Student: The target is a DUF4440 domain-containing protein from Chromobacterium, and the binder is an antibody Fv.

Target sequence: MEDTDRLYRHLIDKEAALLTKAIRRDVAMLDRMIADDFLEFGASGTAFGKREVLQQLPAAEDGPAIHAQDFQARRLGEDVVQITFKSVRAPASSAPRYTLRSSIWRRRDNAWQMVFHQGTVTEPFAVV

Starting design: VH: EVQLVESGGGLVQPGGSLKLSCAASGFTFSSYAMNWVRQAPGKGLEWVARIGSYVGDFDTYYADSVKDRFTISRDDSKNTAYLQMNNLKTEDTAVYYCARGPTPLRPGIAYWGQGTLVTVSS VL: QTVVTQEPSLTVSPGGTVTLTCGSSTGAVTDDNYPNWVQQKPGQAPRGLIGSTSNRISGTPARFSGSLLGGKAALTLSGVQPEDEAEYYCLLNYDGVWVFGGGTKLTVL

In silico complex, binder last:
Amino acid sequence: MEDTDRLYRHLIDKEAALLTKAIRRDVAMLDRMIADDFLEFGASGTAFGKREVLQQLPAAEDGPAIHAQDFQARRLGEDVVQITFKSVRAPASSAPRYTLRSSIWRRRDNAWQMVFHQGTVTEPFAVV
Amino acid sequence: EVQLVESGGGLVQPGGSLKLSCAASGFTFSSYAMNWVRQAPGKGLEWVARIGSYVGDFDTYYADSVKDRFTISRDDSKNTAYLQMNNLKTEDTAVYYCARGPTPLRPGIAYWGQGTLVTVSS
Amino acid sequence: QTVVTQEPSLTVSPGGTVTLTCGSSTGAVTDDNYPNWVQQKPGQAPRGLIGSTSNRISGTPARFSGSLLGGKAALTLSGVQPEDEAEYYCLLNYDGVWVFGGGTKLTVL
């Protein structure tokens, strides 16, 4: 297995972990996985940083699990990887939201952290 | 001091529509999920709807009894939550309360307004 | 249909201890149901007492405590006062949807 393939799997696993309720409720883990200069463009058209994630994300995690699929990774530089994927959250009480996702991961001091995330609402796709 | 003030209640005929407002003050409104809870005369509490904060992508949740008829929304620039109620039925008659969670870190229903009465009657 | 079950009524003497319970038709109640407790006195708006199983809301007297007990959420009042006579609702979270129990009428006499 090539070093690039191991890196991509590692970062995809970290991206998938950030979608889990266990990690999204864990402020200390979020603090380690997200860069201090983090920026998100949320699927609802808002912009926010790491402080808002740490302060607010745990309270949003009582809903259904986020399903993610079609992960792809590509290296943009020695210390920079982009991950793209599709996600859906489907509460029984509301229409599903289908989202295209893009994240930028950056290595500093031998640690990979997410520095950017964007969600874009899209048409329904086949869930695998 | 957390303050939630509901308005927009009144008398409406079955099949009609009404929009409730909840004006918030004394806290950072944009950081909290907001809820509507109702109480029919002489009955218990019934949760109606929730809208998340912007970090939660404004995700909405509804009770089955109001699904597809009611729409919760918010305007963070006005510190206000709304409940659009369409196709009203007599069983929707209740005092409607706006409510906020305990902290931005935990889901829950902790701080309540005084309510606004909605009466659905012919 | 998910049902949240509470004792319809309970009676306690002033200074006594009483425990109210909150059960779920889906199984054992856990912290992932985020049990909340709400007090309502006649003619008044509800008031939050406890969130996330055991966390007192600001202004909740220390005689109120929340826990998980025997697969249910529990609200224990120790040293009950006459002003604690009220209706008490629990509510449980199910994947983002809240369901209230039917309420417990607590009589202090």

How does this design sit?

Tutor: The structures and binding outcomes discussed here are predicted by computation, not measured. Numbering is sequential along each chain.

Target D62 is surrounded, forming a salt bridge with VH R50, a hydrogen bond with VL N93 and a backbone hydrogen bond with VL G96. In CDR-H2, VH Y54 and V55 cover target F48, while VH D57 and D59 pair with target R97. In CDR-H3, VH L105 lies against target Q55 and P58. VL D32 and D95 meet target R25 and K21, respectively, and the VH framework touches the target loop from P91 to S94. Each step is compared with the reference, the best design so far, beginning with this one.

Student: What happens with VH R50->N and VH L105->I together?

Tutor: Computed binding goes down sharply, leaving no reliable pose. Asparagine cannot replace arginine's salt bridge to target D62, and isoleucine branches close to a backbone that bonds to target A59 in the reference. Either change could be responsible.

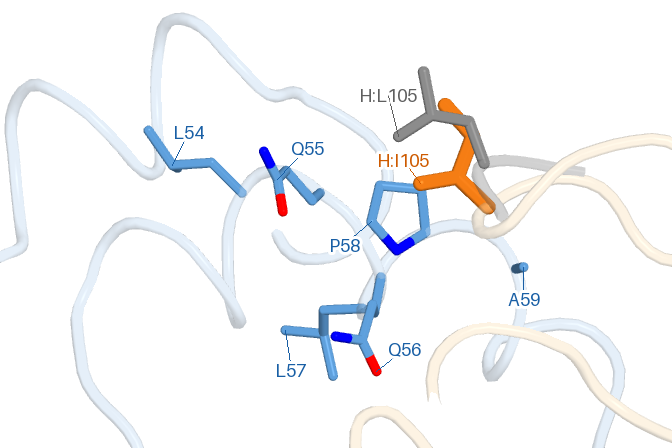
VH L105->I is overlaid on the reference pose near target Q55, P58 and A59, with the old side chain gray, the new one orange and the target blue. The close-ups each come from a single predicted structure, whose polar contacts are dashed; the text counts only contacts that most of the models share.

Student: And VL N93->R?

Tutor: It ranks far worse. The asparagine fits against target D62 and hydrogen bonds to it, whereas the arginine variant cannot be placed with confidence. A positive charge seems a natural partner for aspartate, but this enclosed site probably lacks room for such a long side chain.

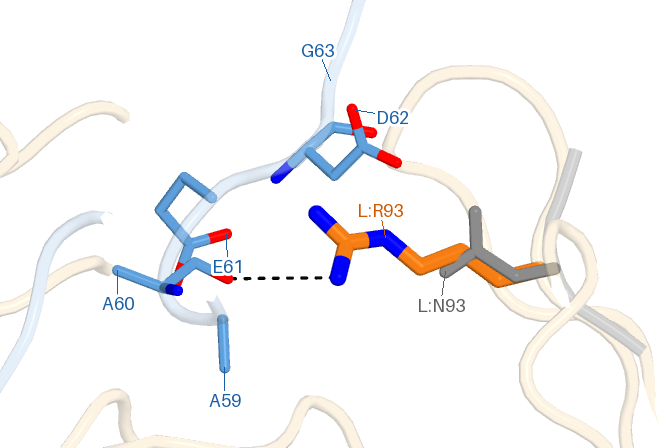
VL N93->R is shown with target E61, D62 and G63.

Student: What about VL Y34->H?

Tutor: Predicted binding is reduced. Tyrosine hydrogen bonds to target R25 and rests against target D62; histidine only grazes D62. The backbone bond from VH L105 to target A59 also disappears. The smaller ring seems to lack the reach.

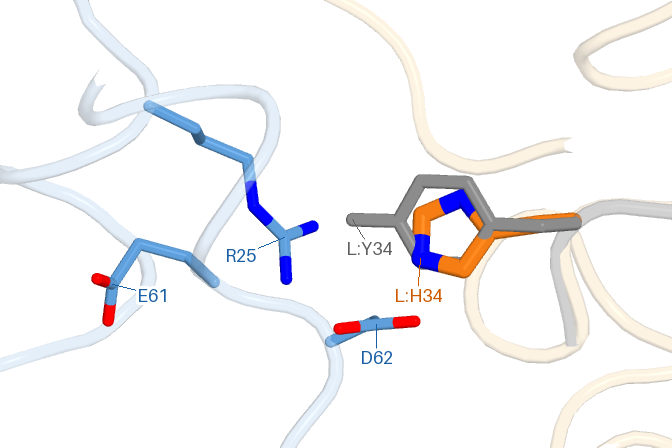
VL Y34->H appears beside target R25, E61 and D62.

Student: How do VH V55->I and VL W98->Y fare?

Tutor: They come out far behind in the prediction, with no dependable pose. In the reference, valine nestles among target F48, E52, Q56 and L57, and tryptophan just brushes target D62. Isoleucine might crowd that patch, or tyrosine might support the binder's loops less well; this step cannot separate the two.

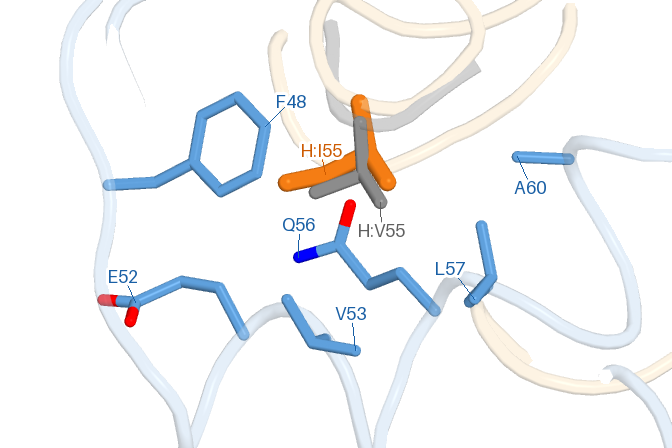
VH V55->I is drawn among target F48, E52, Q56 and L57.

Student: What about VH Y54->R with VL G96->E?

Tutor: The pair is predicted to bind much more weakly, and its placement is uncertain. It removes an aromatic ring from target T46, F48 and Q56, and adds a negative charge where the glycine backbone bonds to target D62. Lost packing and charge repulsion are both plausible causes.

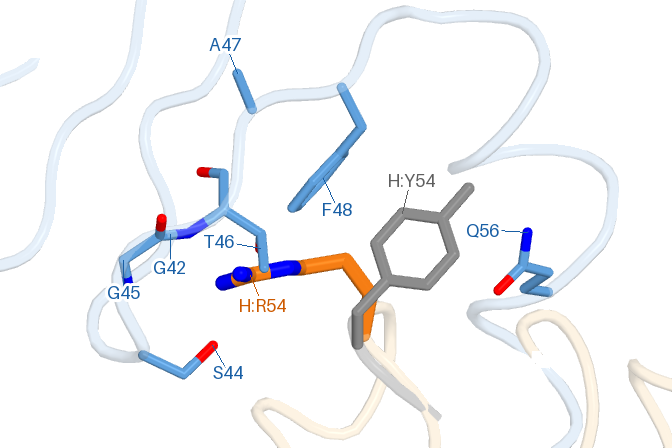
VH Y54->R is overlaid on the reference pose beside target T46, F48 and Q56.

Student: And VL D32->S?

Tutor: Computed binding goes down. Aspartate forms a salt bridge with target R25, which the short, neutral serine hardly reaches, and VH Y61 loses contact with target P64. The charge pair appears to contribute.

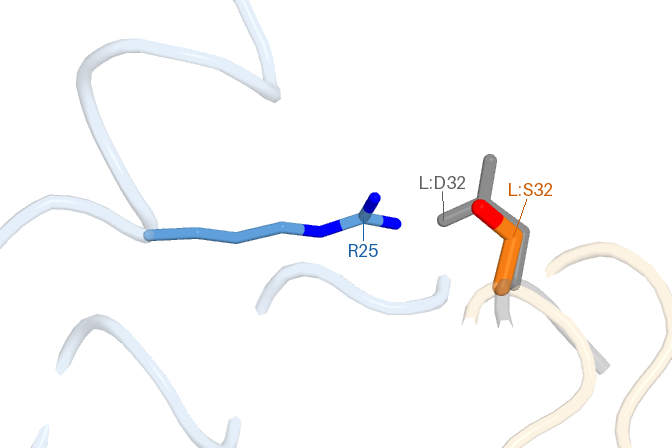
VL D32->S is shown with target R25.

Student: What do VH S53->T and VH G56->A do?

Tutor: Predicted binding is improved, and this becomes the reference. Threonine keeps serine's hydrogen bond to target Q56, and alanine, like glycine, only skims target A60. VH D57 gains packing against target A43, while VH S31 and Y54 lose theirs against target Q56. The added methyl groups may steady CDR-H2, but the contacts give no clear explanation, and neither change can be credited alone.

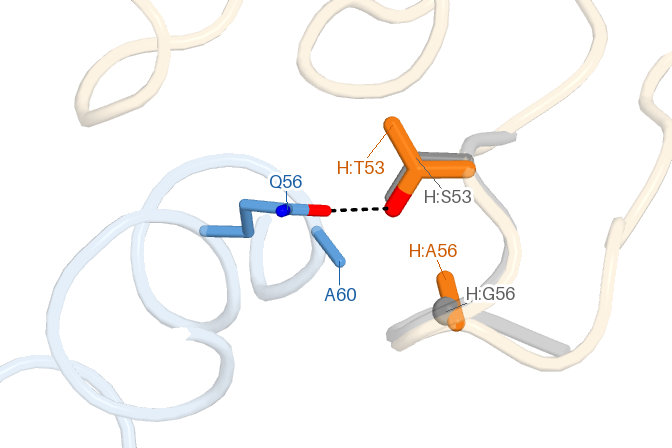
VH S53->T and VH G56->A appear with target Q56 and A60.

Student: What about VH S31->T with VL G96->W?

Tutor: That ranks far worse and yields no trustworthy pose. The serine is now marginal to target Q56, whereas the glycine bonds backbone to backbone with target D62. Tryptophan could obstruct that close approach, although the threonine cannot be cleared of blame.

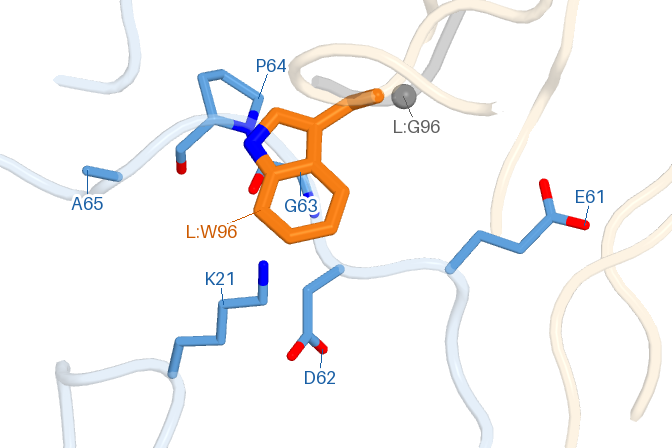
VL G96->W is drawn near target K21, D62 and P64.

Student: And VH R50->Y with VH T53->N?

Tutor: Predicted binding is greatly reduced, and the new contacts cannot be read reliably. Tyrosine lacks the charge that pairs arginine with target D62, and asparagine may not reproduce threonine's hydrogen bond to target Q56. Both replacements of VH R50 fare badly, which suggests its charge matters, but each comes with another change.

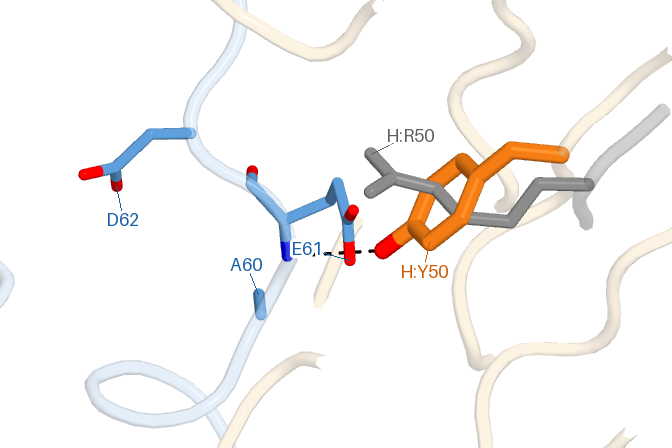
VH R50->Y is shown beside target A60, E61 and D62.

Student: How does VH G52->L fare?

Tutor: It comes out ahead in the prediction and is carried forward. Glycine has no consistent target contact, while leucine reaches the methyl group of target A60. Filling that space with a hydrophobic side chain probably outweighs the contact that VH F58 loses with target T46.

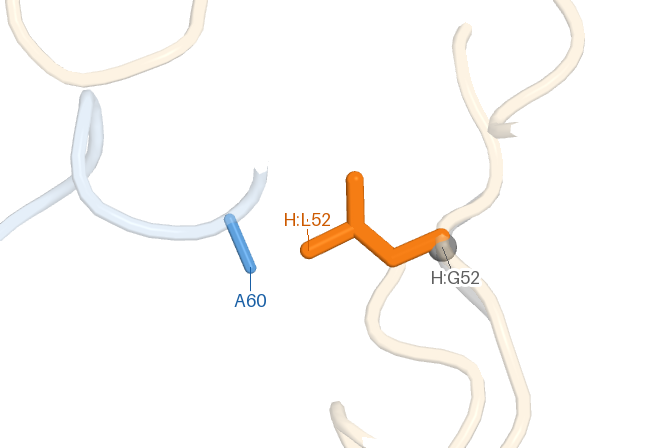
VH G52->L appears with target A60.

Student: What about VH R106->S?

Tutor: Predicted binding is essentially unchanged, so the reference keeps arginine. Both residues merely graze target A59, suggesting that neither length nor charge does much here.

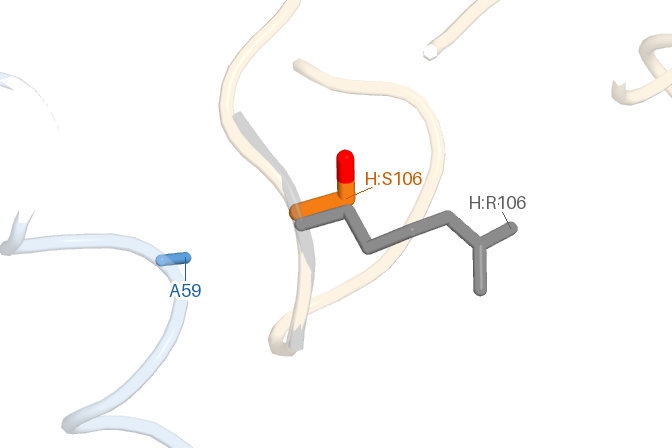
VH R106->S is drawn beside target A59.

Student: And VH L105->S?

Tutor: Computed binding goes up, and serine joins the reference. Leucine's packing against target Q55 and P58 is gone, but the backbone keeps its hydrogen bond to target A59 and adds one to the backbone of target Q55. VH P104 now rests on that glutamine too, and VH F58 regains target T46. A smaller side chain may let the loop settle closer to the helix.

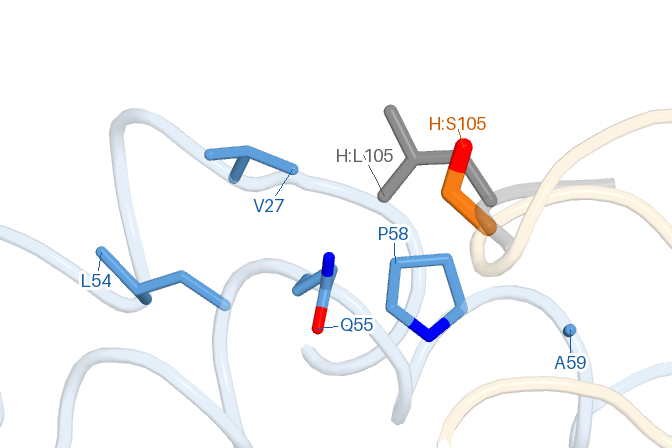
VH L105->S is shown with target Q55, P58 and A59.

Student: What happens with VH D57->R and VH P104->R?

Tutor: The variant is predicted to bind far more weakly, with no credible pose. In the reference, aspartate pairs with target R97 and hydrogen bonds to the backbone of target A43, while proline touches target Q55. Reversing the aspartate's charge probably repels that target arginine, though replacing proline may also contribute.

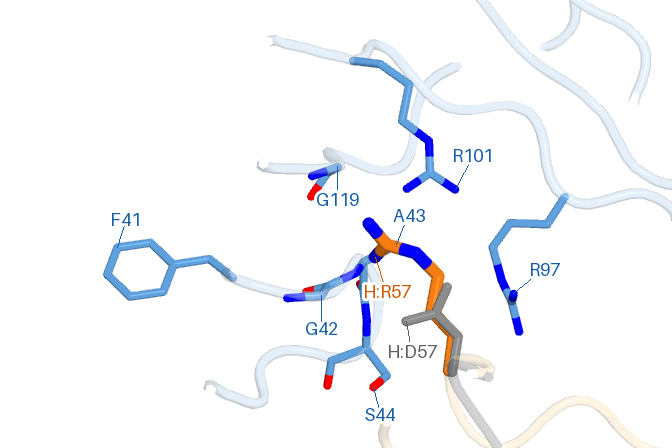
VH D57->R is overlaid on the reference pose near target A43, R97 and R101.

Student: What about VH V55->T with VH F58->H?

Tutor: They rank far worse. Threonine keeps valine's contacts with target F48, E52 and Q56 and adds a hydrogen bond to Q56, but loses target L57. Histidine retains phenylalanine's contact with target S44 and loses target T46. Elsewhere, the gains include a salt bridge from VH D59 to target R89, while VH T60 loses a hydrogen bond to target S94. Both changes make hydrophobic side chains more polar, and the new bonds may not repay the cost of burying them.

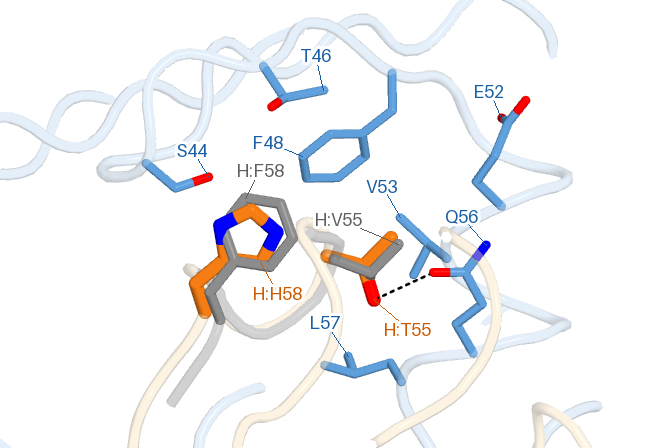
VH V55->T and VH F58->H appear with target S44, T46, F48, Q56 and L57.

Student: And VH S105->T?

Tutor: It comes out behind in the prediction. Threonine keeps the backbone bond to target A59, but leans against target Q55 without bonding to its backbone, and VH F58 loses target T46. As with leucine, extra bulk seems to hinder the closer fit.

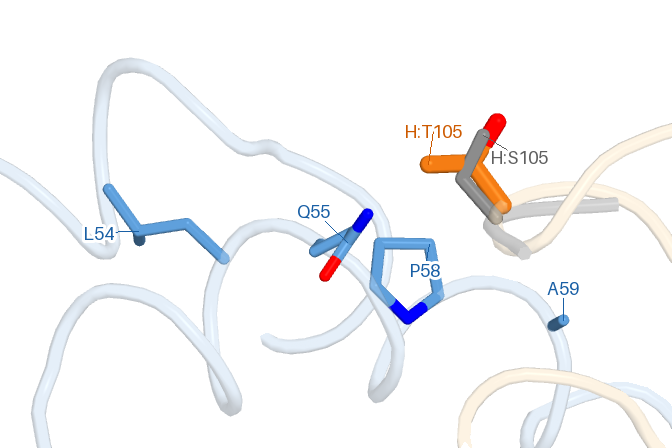
VH S105->T is drawn with target Q55, P58 and A59.

Student: What does VH R106->S do now that its neighbor is serine?

Tutor: It again ranks about the same and is not kept. Either side chain makes only glancing contact with target A59. VH Y61 loses its packing against target P64, at no evident cost.

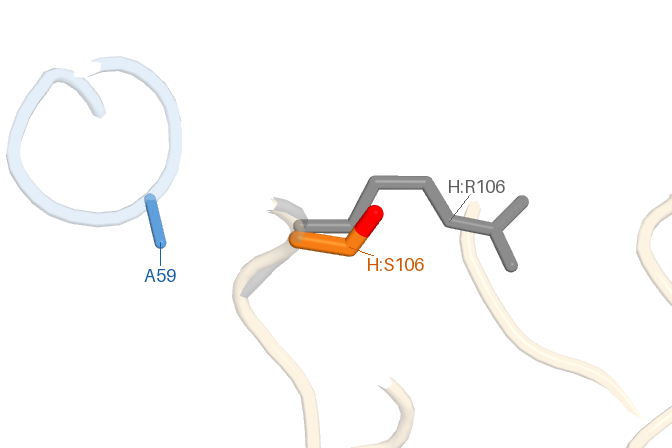
VH R106->S is shown next to target A59.

Student: And VH P104->K?

Tutor: Computed binding stays about level, so proline remains. Lysine trades proline's packing against target Q55 for faint contacts with target Q55, Q56 and A59, and VH F58 loses target T46. This tolerance of a positive charge hints that VH D57->R is the more damaging half of the earlier arginine pair.

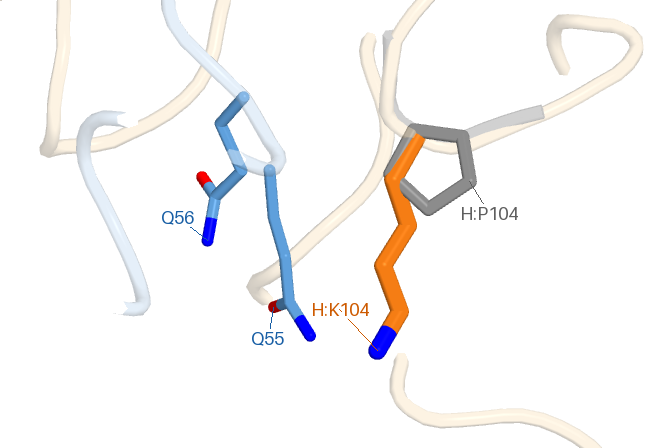
VH P104->K appears beside target Q55 and Q56.

Student: Which design is best overall?

Tutor: The one carrying VH G52->L, S53->T, G56->A and L105->S, with VL unchanged. It ranks far better than the start, and its interface is predicted with confidence.

Final design: VH: EVQLVESGGGLVQPGGSLKLSCAASGFTFSSYAMNWVRQAPGKGLEWVARILTYVADFDTYYADSVKDRFTISRDDSKNTAYLQMNNLKTEDTAVYYCARGPTPSRPGIAYWGQGTLVTVSS VL: QTVVTQEPSLTVSPGGTVTLTCGSSTGAVTDDNYPNWVQQKPGQAPRGLIGSTSNRISGTPARFSGSLLGGKAALTLSGVQPEDEAEYYCLLNYDGVWVFGGGTKLTVL

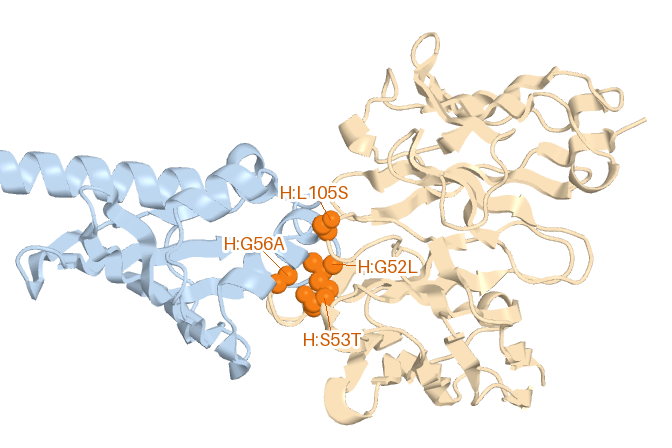
The whole final complex shows the target in pale blue and the binder in pale orange, with side chains that differ from the start as orange spheres.

Student: So what does this target want from a binder?

Tutor: The predictions favor enclosing target D62 with a positive VH R50, a compact polar VL N93, a large aromatic VL Y34 and glycine at VL 96. They also favor acidic partners for the target's basic residues: VL D32 for R25 and, on less direct evidence, VH D57 for R97.

In CDR-H2, they favor hydrophobic packing, with VH L52 on target A60 and probably VH Y54, V55 and F58 across the patch around target T46 and F48. VH T53 and A56 are supported only as a pair. In CDR-H3, a small serine at VH 105 suits backbone bonding to the target helix, while VH 104 and 106 allow some variation.

They argue against bulk or negative charge beside target D62, positive charge facing target R97, and polar replacements in the hydrophobic patch, though most of those warnings rest on paired changes.